Biochemist: What is the target, and where does the binder sit?

Structural biologist: It is an RIIa domain-containing protein from Saprolegniaceae, possibly just one domain of it. The site is largely helical, with both hydrophobic and charged side chains. Every structure and outcome here is computed, and none has been checked by experiment.

Biochemist: The target sequence is MTTAGRDAKDLLITTKRAIVTKVQTRHKANETFLQHDLENDYDYMVKTTDPIFADALEAIVQHKPEQVASYLADFMVGGEIDLMKFKRSQLQTQFYFDRKVRDVMSLAIGAVIQDRPTDVRAYLADFFQKRSNDY

The starting binder, a 66-residue minibinder, is SDDLIELAREIVELGREVIRRAGEMSEEEKAEVVKYVKRGIYDVMYLVRNDPDIRKELFDVLIRLN

Predicted complex (target, then binder):
Amino acid sequence: MTTAGRDAKDLLITTKRAIVTKVQTRHKANETFLQHDLENDYDYMVKTTDPIFADALEAIVQHKPEQVASYLADFMVGGEIDLMKFKRSQLQTQFYFDRKVRDVMSLAIGAVIQDRPTDVRAYLADFFQKRSNDY
Amino acid sequence: SDDLIELAREIVELGREVIRRAGEMSEEEKAEVVKYVKRGIYDVMYLVRNDPDIRKELFDVLIRLN
């Protein structure tokens, strides 16, 4: 292991240890405010939600609909989406993502973590439909 | 709370460091570190939802780690 490789490894191991410690400490300190066990949030999200979000993000940046939440609601329902229904944004993709997508998708992730739905697609279809006038 | 926002900020900075140094790690090291950073993100995302800036920064890191 070279000196540069060892320095990076040592830094990342120290940082990994620090984040694990801090997350566990914060969860213990706030345990009375949390109504459920957050220990397995990673396992739940990776199994149920990460693939859905990966597919949704790919679709949203490809088509860039102006009505983001309405499009995502239809996306989560599944089946064929009528692209004639959704006007394409003229923003360049990075600006489109930053201005139109990040806010509602980050809210959706938090909501799924909190509510732990069994059917994540159906939950997200409803989540985005309720926000179709705001996003 | 402010303590949770500070923790979330530290997780964002860790995620950015992982992304910046990805080329210095083996694929196995990257996968393990990414797992822990994602665990941190998921553990705090709902709790900090009322701060849109940090929530969006956590999301951006999450996307870049995937």

Which way does affinity move when binder leucine 4 goes to tyrosine and tyrosine 46 to arginine?

Structural biologist: Upward, in the prediction, so this variant becomes the parent. Position 4 only grazes the target either way. In the second helix, Tyr46 lay against target Gly110 and Gln114, whereas Arg46 meets Leu38 and Ile113 and forms a salt bridge with Asp41. Neither swap can yet take the credit.

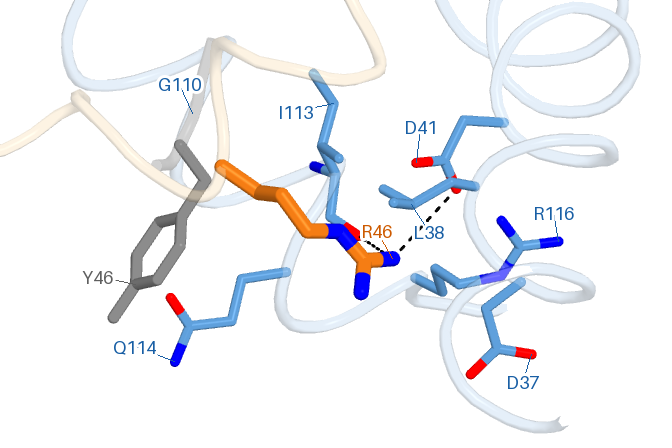
Tyrosine 46 to arginine near target Asp41 and Ile113, with the old side chain gray, the new orange and target residues blue. Each close-up shows one of several predicted models, with close polar atoms joined by dashes; the text follows the consensus of the predictions, so the two can differ.

Biochemist: Is the arginine 39 to glutamate variant a stronger binder?

Structural biologist: No, it is predicted to be weaker. Both side chains rest on target Tyr42, so packing explains little. The target's nearby Glu39 may disfavor another acid.

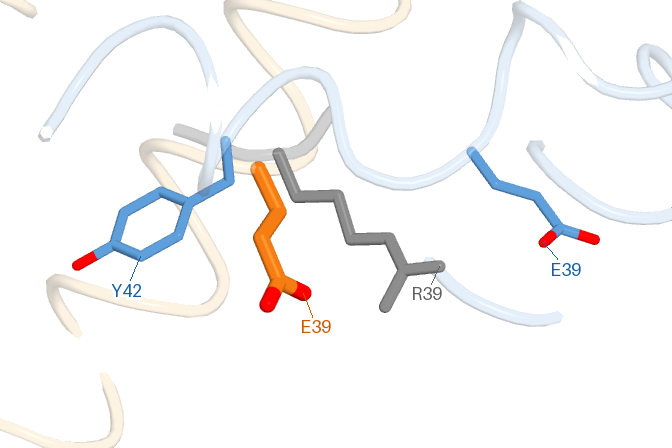
Arginine 39 to glutamate, with target Glu39 and Tyr42.

Biochemist: Can I order leucine 47 to tyrosine without losing binding?

Structural biologist: Yes, predicted binding improves, and this is the new parent. Leu47 had no consistent contact, while the longer aromatic side chain reaches target His27, plausibly extending the interface.

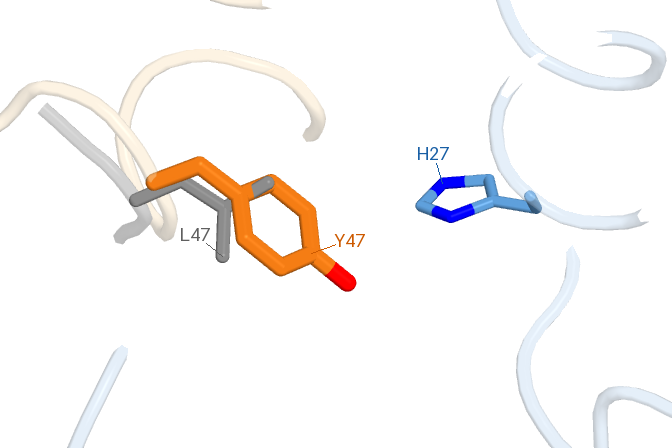
Leucine 47 to tyrosine, with target His27.

Biochemist: Where does tyrosine 36 to arginine take the affinity?

Structural biologist: Nowhere much, as modelled, so the parent stays. Packing on target Lys16 and Val20 gives way to a positive charge near Lys16 and Arg17. The contacts don't explain why that is tolerated.

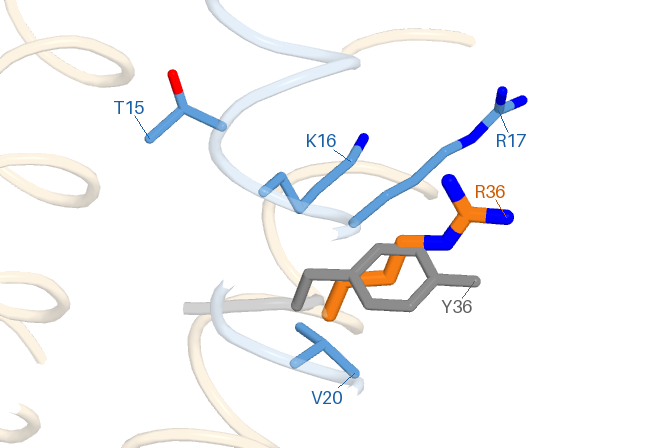
Tyrosine 36 to arginine, with target Lys16, Arg17 and Val20.

Biochemist: Does lysine 56 to glutamate bind more strongly?

Structural biologist: No, it is expected to bind about as well. This third-helix residue keeps touching target Arg102, but now puts an acid near Asp103. Those opposite neighboring charges may offset each other.

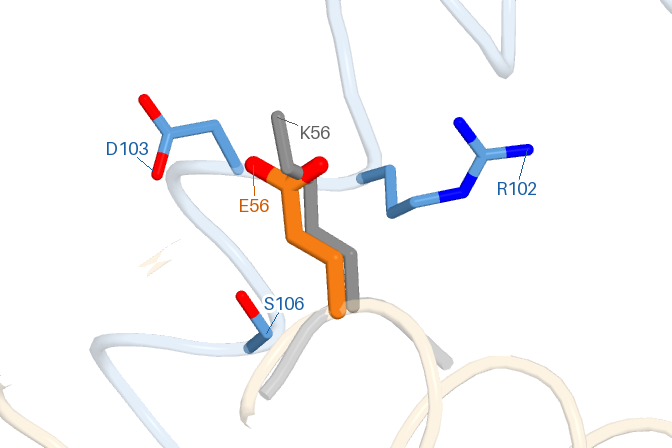
Lysine 56 to glutamate, with target Arg102 and Asp103.

Biochemist: Is glutamate 24 to glutamine safe to order?

Structural biologist: Yes, predicted binding holds steady. It removes a negative charge near target Asp7, but Gln24 only brushes Ala4 and Ala8, suggesting a peripheral position. The parent is unchanged.

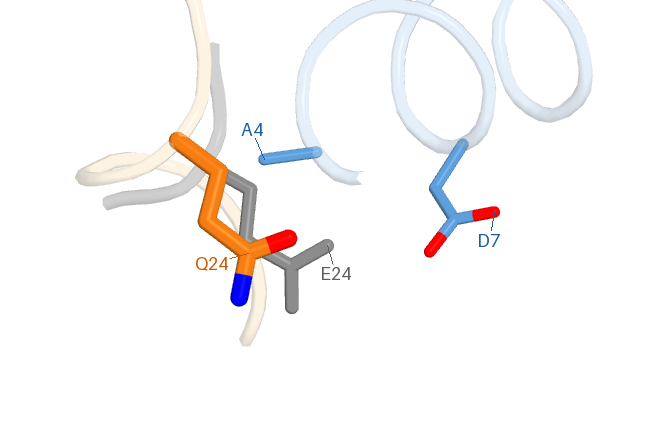
Glutamate 24 to glutamine, with target Ala4 and Asp7.

Biochemist: How does affinity shift with aspartate 3 to glutamate plus methionine 45 to glutamate?

Structural biologist: Sharply downward, by prediction. Position 3 stays on target Arg26 and gains a salt bridge. Position 45 gives up target Ile109 and Ile113 and brings an acid near Asp41. Losing that hydrophobic contact is the likelier cause, though the swaps aren't separated.

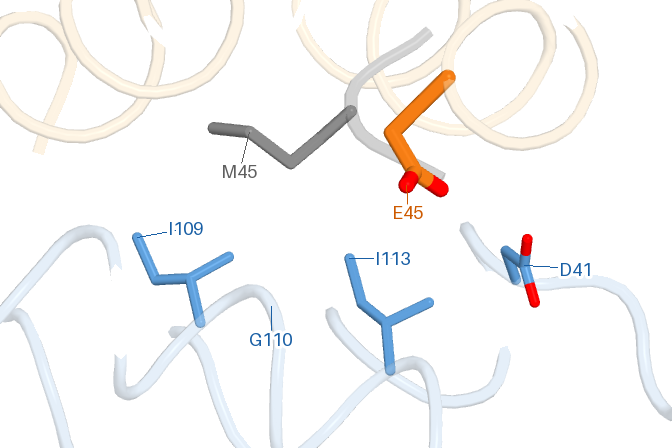
Methionine 45 to glutamate, with target Asp41, Ile109 and Ile113.

Biochemist: Do leucine 14 to aspartate and tyrosine 42 to tryptophan make a stronger binder?

Structural biologist: No, a far weaker one in the model. Leu14 touched target Thr15; Asp14 pairs with Lys22 but sets a charge against hydrophobic Ile19. Binder Trp42 keeps the packing on target Tyr42, Met45 and Ile113, but loses the tyrosine's hydrogen bond to Asp50. Either could be responsible.

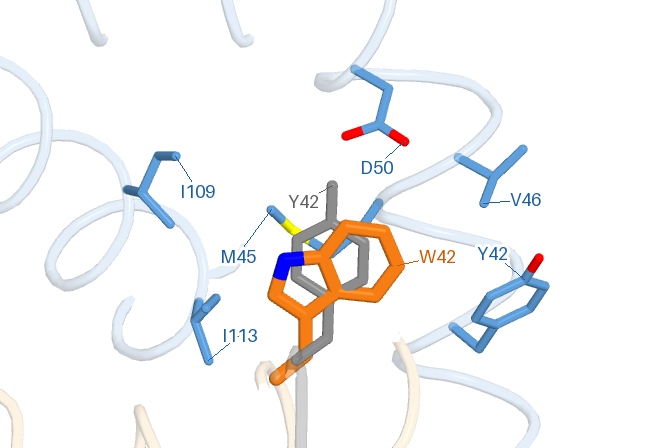
Tyrosine 42 to tryptophan, with target Tyr42, Met45, Asp50 and Ile113.

Biochemist: Could I order aspartate 60 to serine without sacrificing binding?

Structural biologist: Yes, binding is expected to hold. A hydrogen bond replaces the salt bridge to target Arg102 and apparently suffices. The parent keeps Asp60.

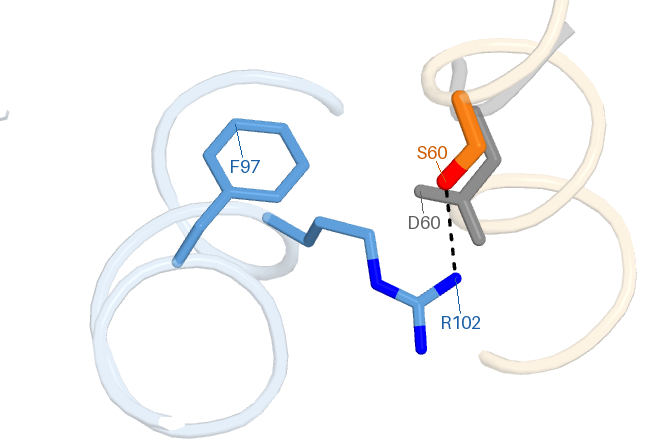
Aspartate 60 to serine, with target Arg102.

Biochemist: Which direction does affinity go with arginine 46 back to tyrosine?

Structural biologist: Downward, the prediction says. Tyrosine returns to target Gly110 and Gln114, surrendering Ile113 and the Asp41 salt bridge. This isolates Arg46 as useful, probably because its charge complements Asp41 despite target Arg116 nearby.

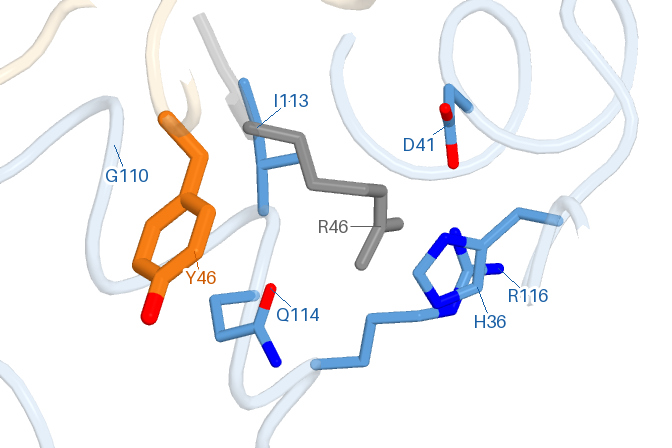
Arginine 46 to tyrosine, with target Asp41, Gly110, Ile113 and Gln114.

Biochemist: Is phenylalanine 59 to glutamate any stronger?

Structural biologist: No, predicted binding is far weaker, and the binder can't be reliably placed. Phe59 nestles among target Phe97, Arg102, Met105, Ser106 and Ile109. That largely hydrophobic patch presumably suits a ring much better than a charge.

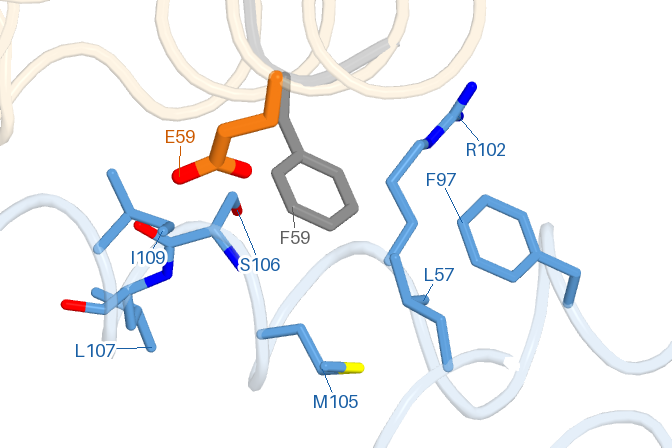
Phenylalanine 59 to glutamate laid onto the parent's pose, with target Phe97, Met105 and Ile109.

Biochemist: Can I safely order arginine 55 to isoleucine with aspartate 60 to glutamate?

Structural biologist: No, expect a steep drop, with the binding arrangement uncertain. In the parent, Arg55 pairs with target Asp103, hydrogen-bonds to Ser106 and lies against Leu107, while Asp60 pairs with Arg102. Since position 60 tolerated serine, I suspect Ile55, though it isn't isolated.

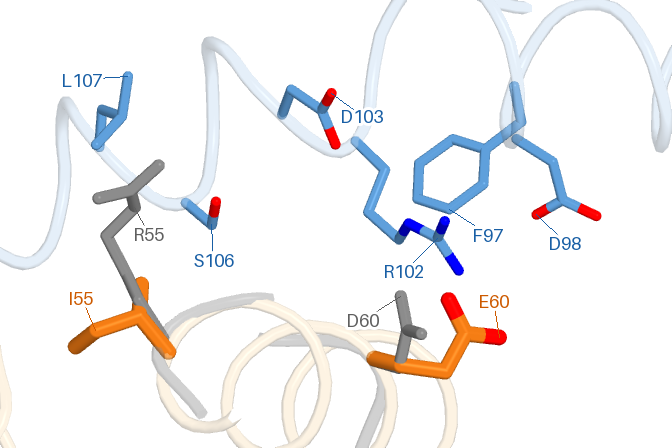
Arginine 55 to isoleucine and aspartate 60 to glutamate, with target Arg102, Asp103 and Ser106.

Biochemist: What happens to affinity with valine 33 to histidine and tyrosine 47 to leucine?

Structural biologist: The computed affinity falls a long way. Val33 sat on target Leu12 and Thr15; the bulkier, more polar histidine retains only Leu12. Leu47 nearly loses target His27. Leucine was already the poorer choice there, but His33 may add to the cost.

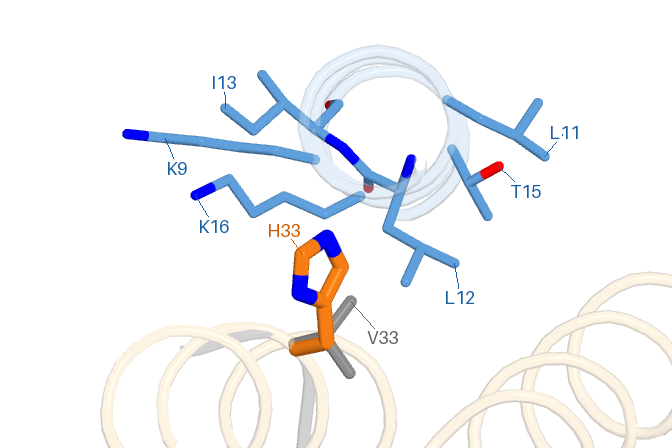
Valine 33 to histidine, with target Leu12 and Thr15.

Biochemist: Does phenylalanine 59 to aspartate strengthen binding?

Structural biologist: No, it is modelled as much weaker, with no dependable placement. Like glutamate, this short acid probably cannot replace the ring against target Phe97, Met105 and Ile109.

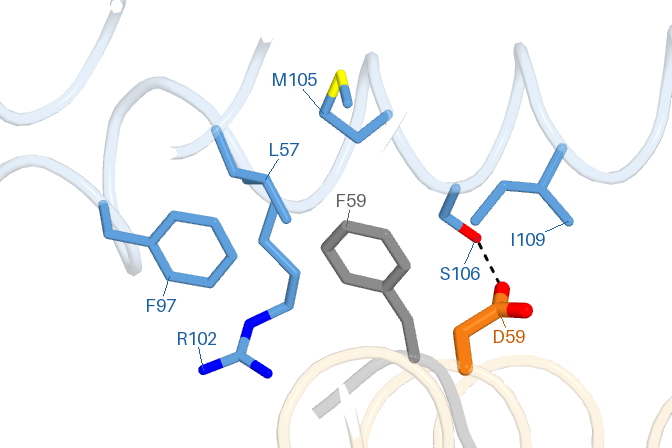
Phenylalanine 59 to aspartate, with target Phe97, Met105 and Ile109.

Biochemist: Would ordering arginine 55 to leucine preserve binding?

Structural biologist: No, predicted binding drops heavily. Leucine still touches target Ser106 and Leu107, but loses the hydrogen bond and the Asp103 salt bridge. Binder Lys56 now pairs with Asp103, yet that and the packing appear insufficient.

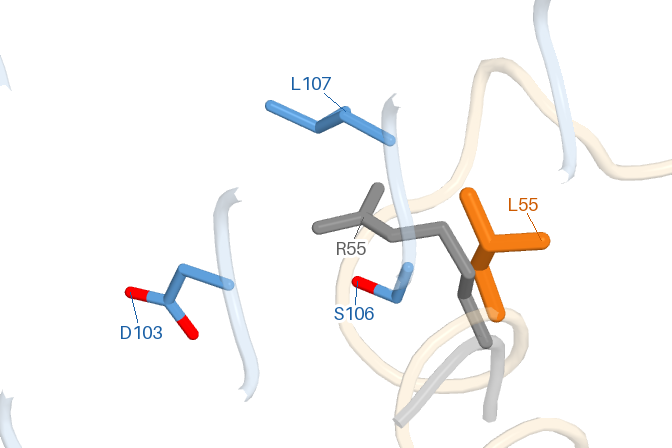
Arginine 55 to leucine, with target Asp103, Ser106 and Leu107.

Biochemist: Where does affinity head with aspartate 3 to glutamate and phenylalanine 59 to arginine?

Structural biologist: Far downward, as computed, and the pose is too uncertain to assign contacts. Asp3 touched target Arg26, while Phe59 covered the hydrophobic patch. A charge at 59 again looks the likelier problem, although Glu3 never appears alone.

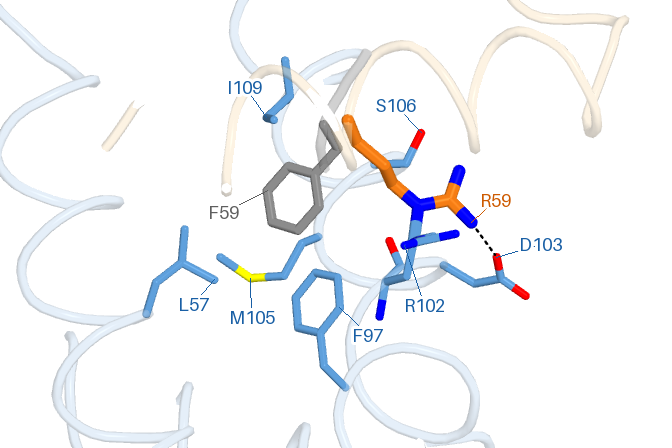
Phenylalanine 59 to arginine, with target Phe97, Arg102, Met105 and Ile109.

Biochemist: Is tyrosine 4 back to leucine a stronger binder?

Structural biologist: No, about equal in the prediction. In this parent, Tyr4 lies on target Arg26 and hydrogen-bonds to His27 and Asn30, whereas leucine only skims Arg26. Those contacts seem to add little, though the parent keeps Tyr4.

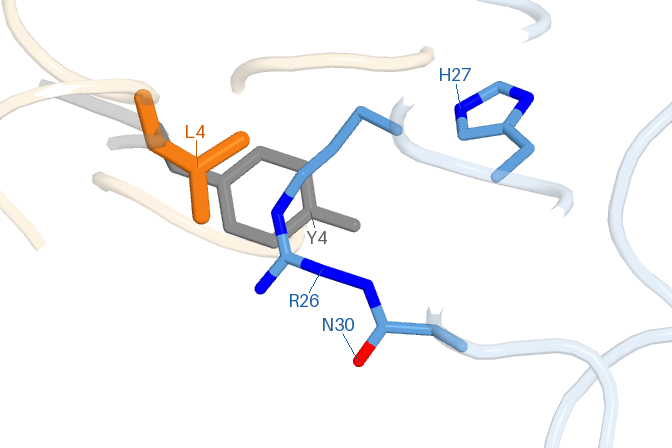
Tyrosine 4 to leucine, with target Arg26, His27 and Asn30.

Biochemist: Can I order arginine 55 to lysine and keep binding?

Structural biologist: No, a large loss is predicted. Lysine hardly reaches target Ser106 and Leu107 and makes neither the hydrogen bond nor the salt bridge, leaving Asp103 to binder Lys56. Charge alone seems inadequate; arginine's reach and branched hydrogen-bonding head probably matter.

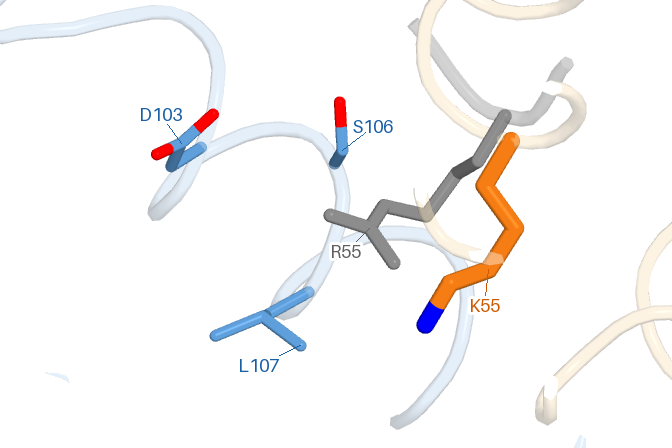
Arginine 55 to lysine, with target Asp103, Ser106 and Leu107.

Biochemist: Which design is best overall?

Structural biologist: The parent carrying Tyr4, Arg46 and Tyr47. It is predicted to bind far better than the start, with a confidently modelled interface.

Its sequence is SDDYIELAREIVELGREVIRRAGEMSEEEKAEVVKYVKRGIYDVMRYVRNDPDIRKELFDVLIRLN

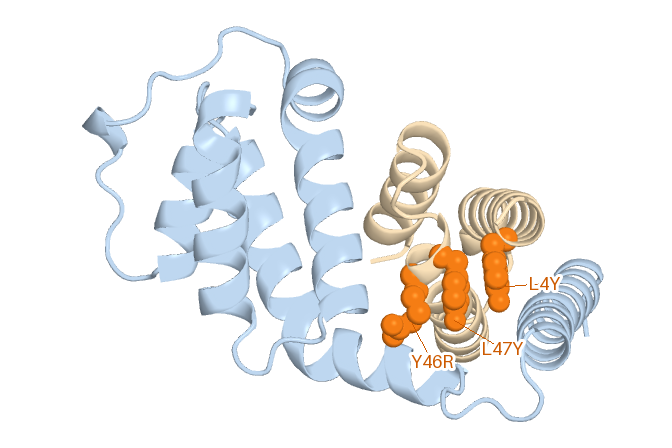
The final complex, with the target pale blue, the binder pale orange and side chains changed from the start as orange spheres.

Biochemist: So what does this target want from a binder?

Structural biologist: The predictions most strongly favor Phe59 on the target's Phe97, Met105 and Ile109 patch, and Arg55 against target Asp103 and Ser106. They also favor Arg46 facing target Asp41, Tyr47 reaching target His27, and arginine over glutamate at 39.

On evidence from paired swaps only, they favor keeping binder Leu14, Val33 and Met45 hydrophobic and retaining Tyr42's hydrogen bond to target Asp50. Binder positions 4, 24, 36, 56 and 60 each tolerate the alternative tried. Above all, the predictions argue against putting a charge at 59 or replacing Arg55, even with lysine.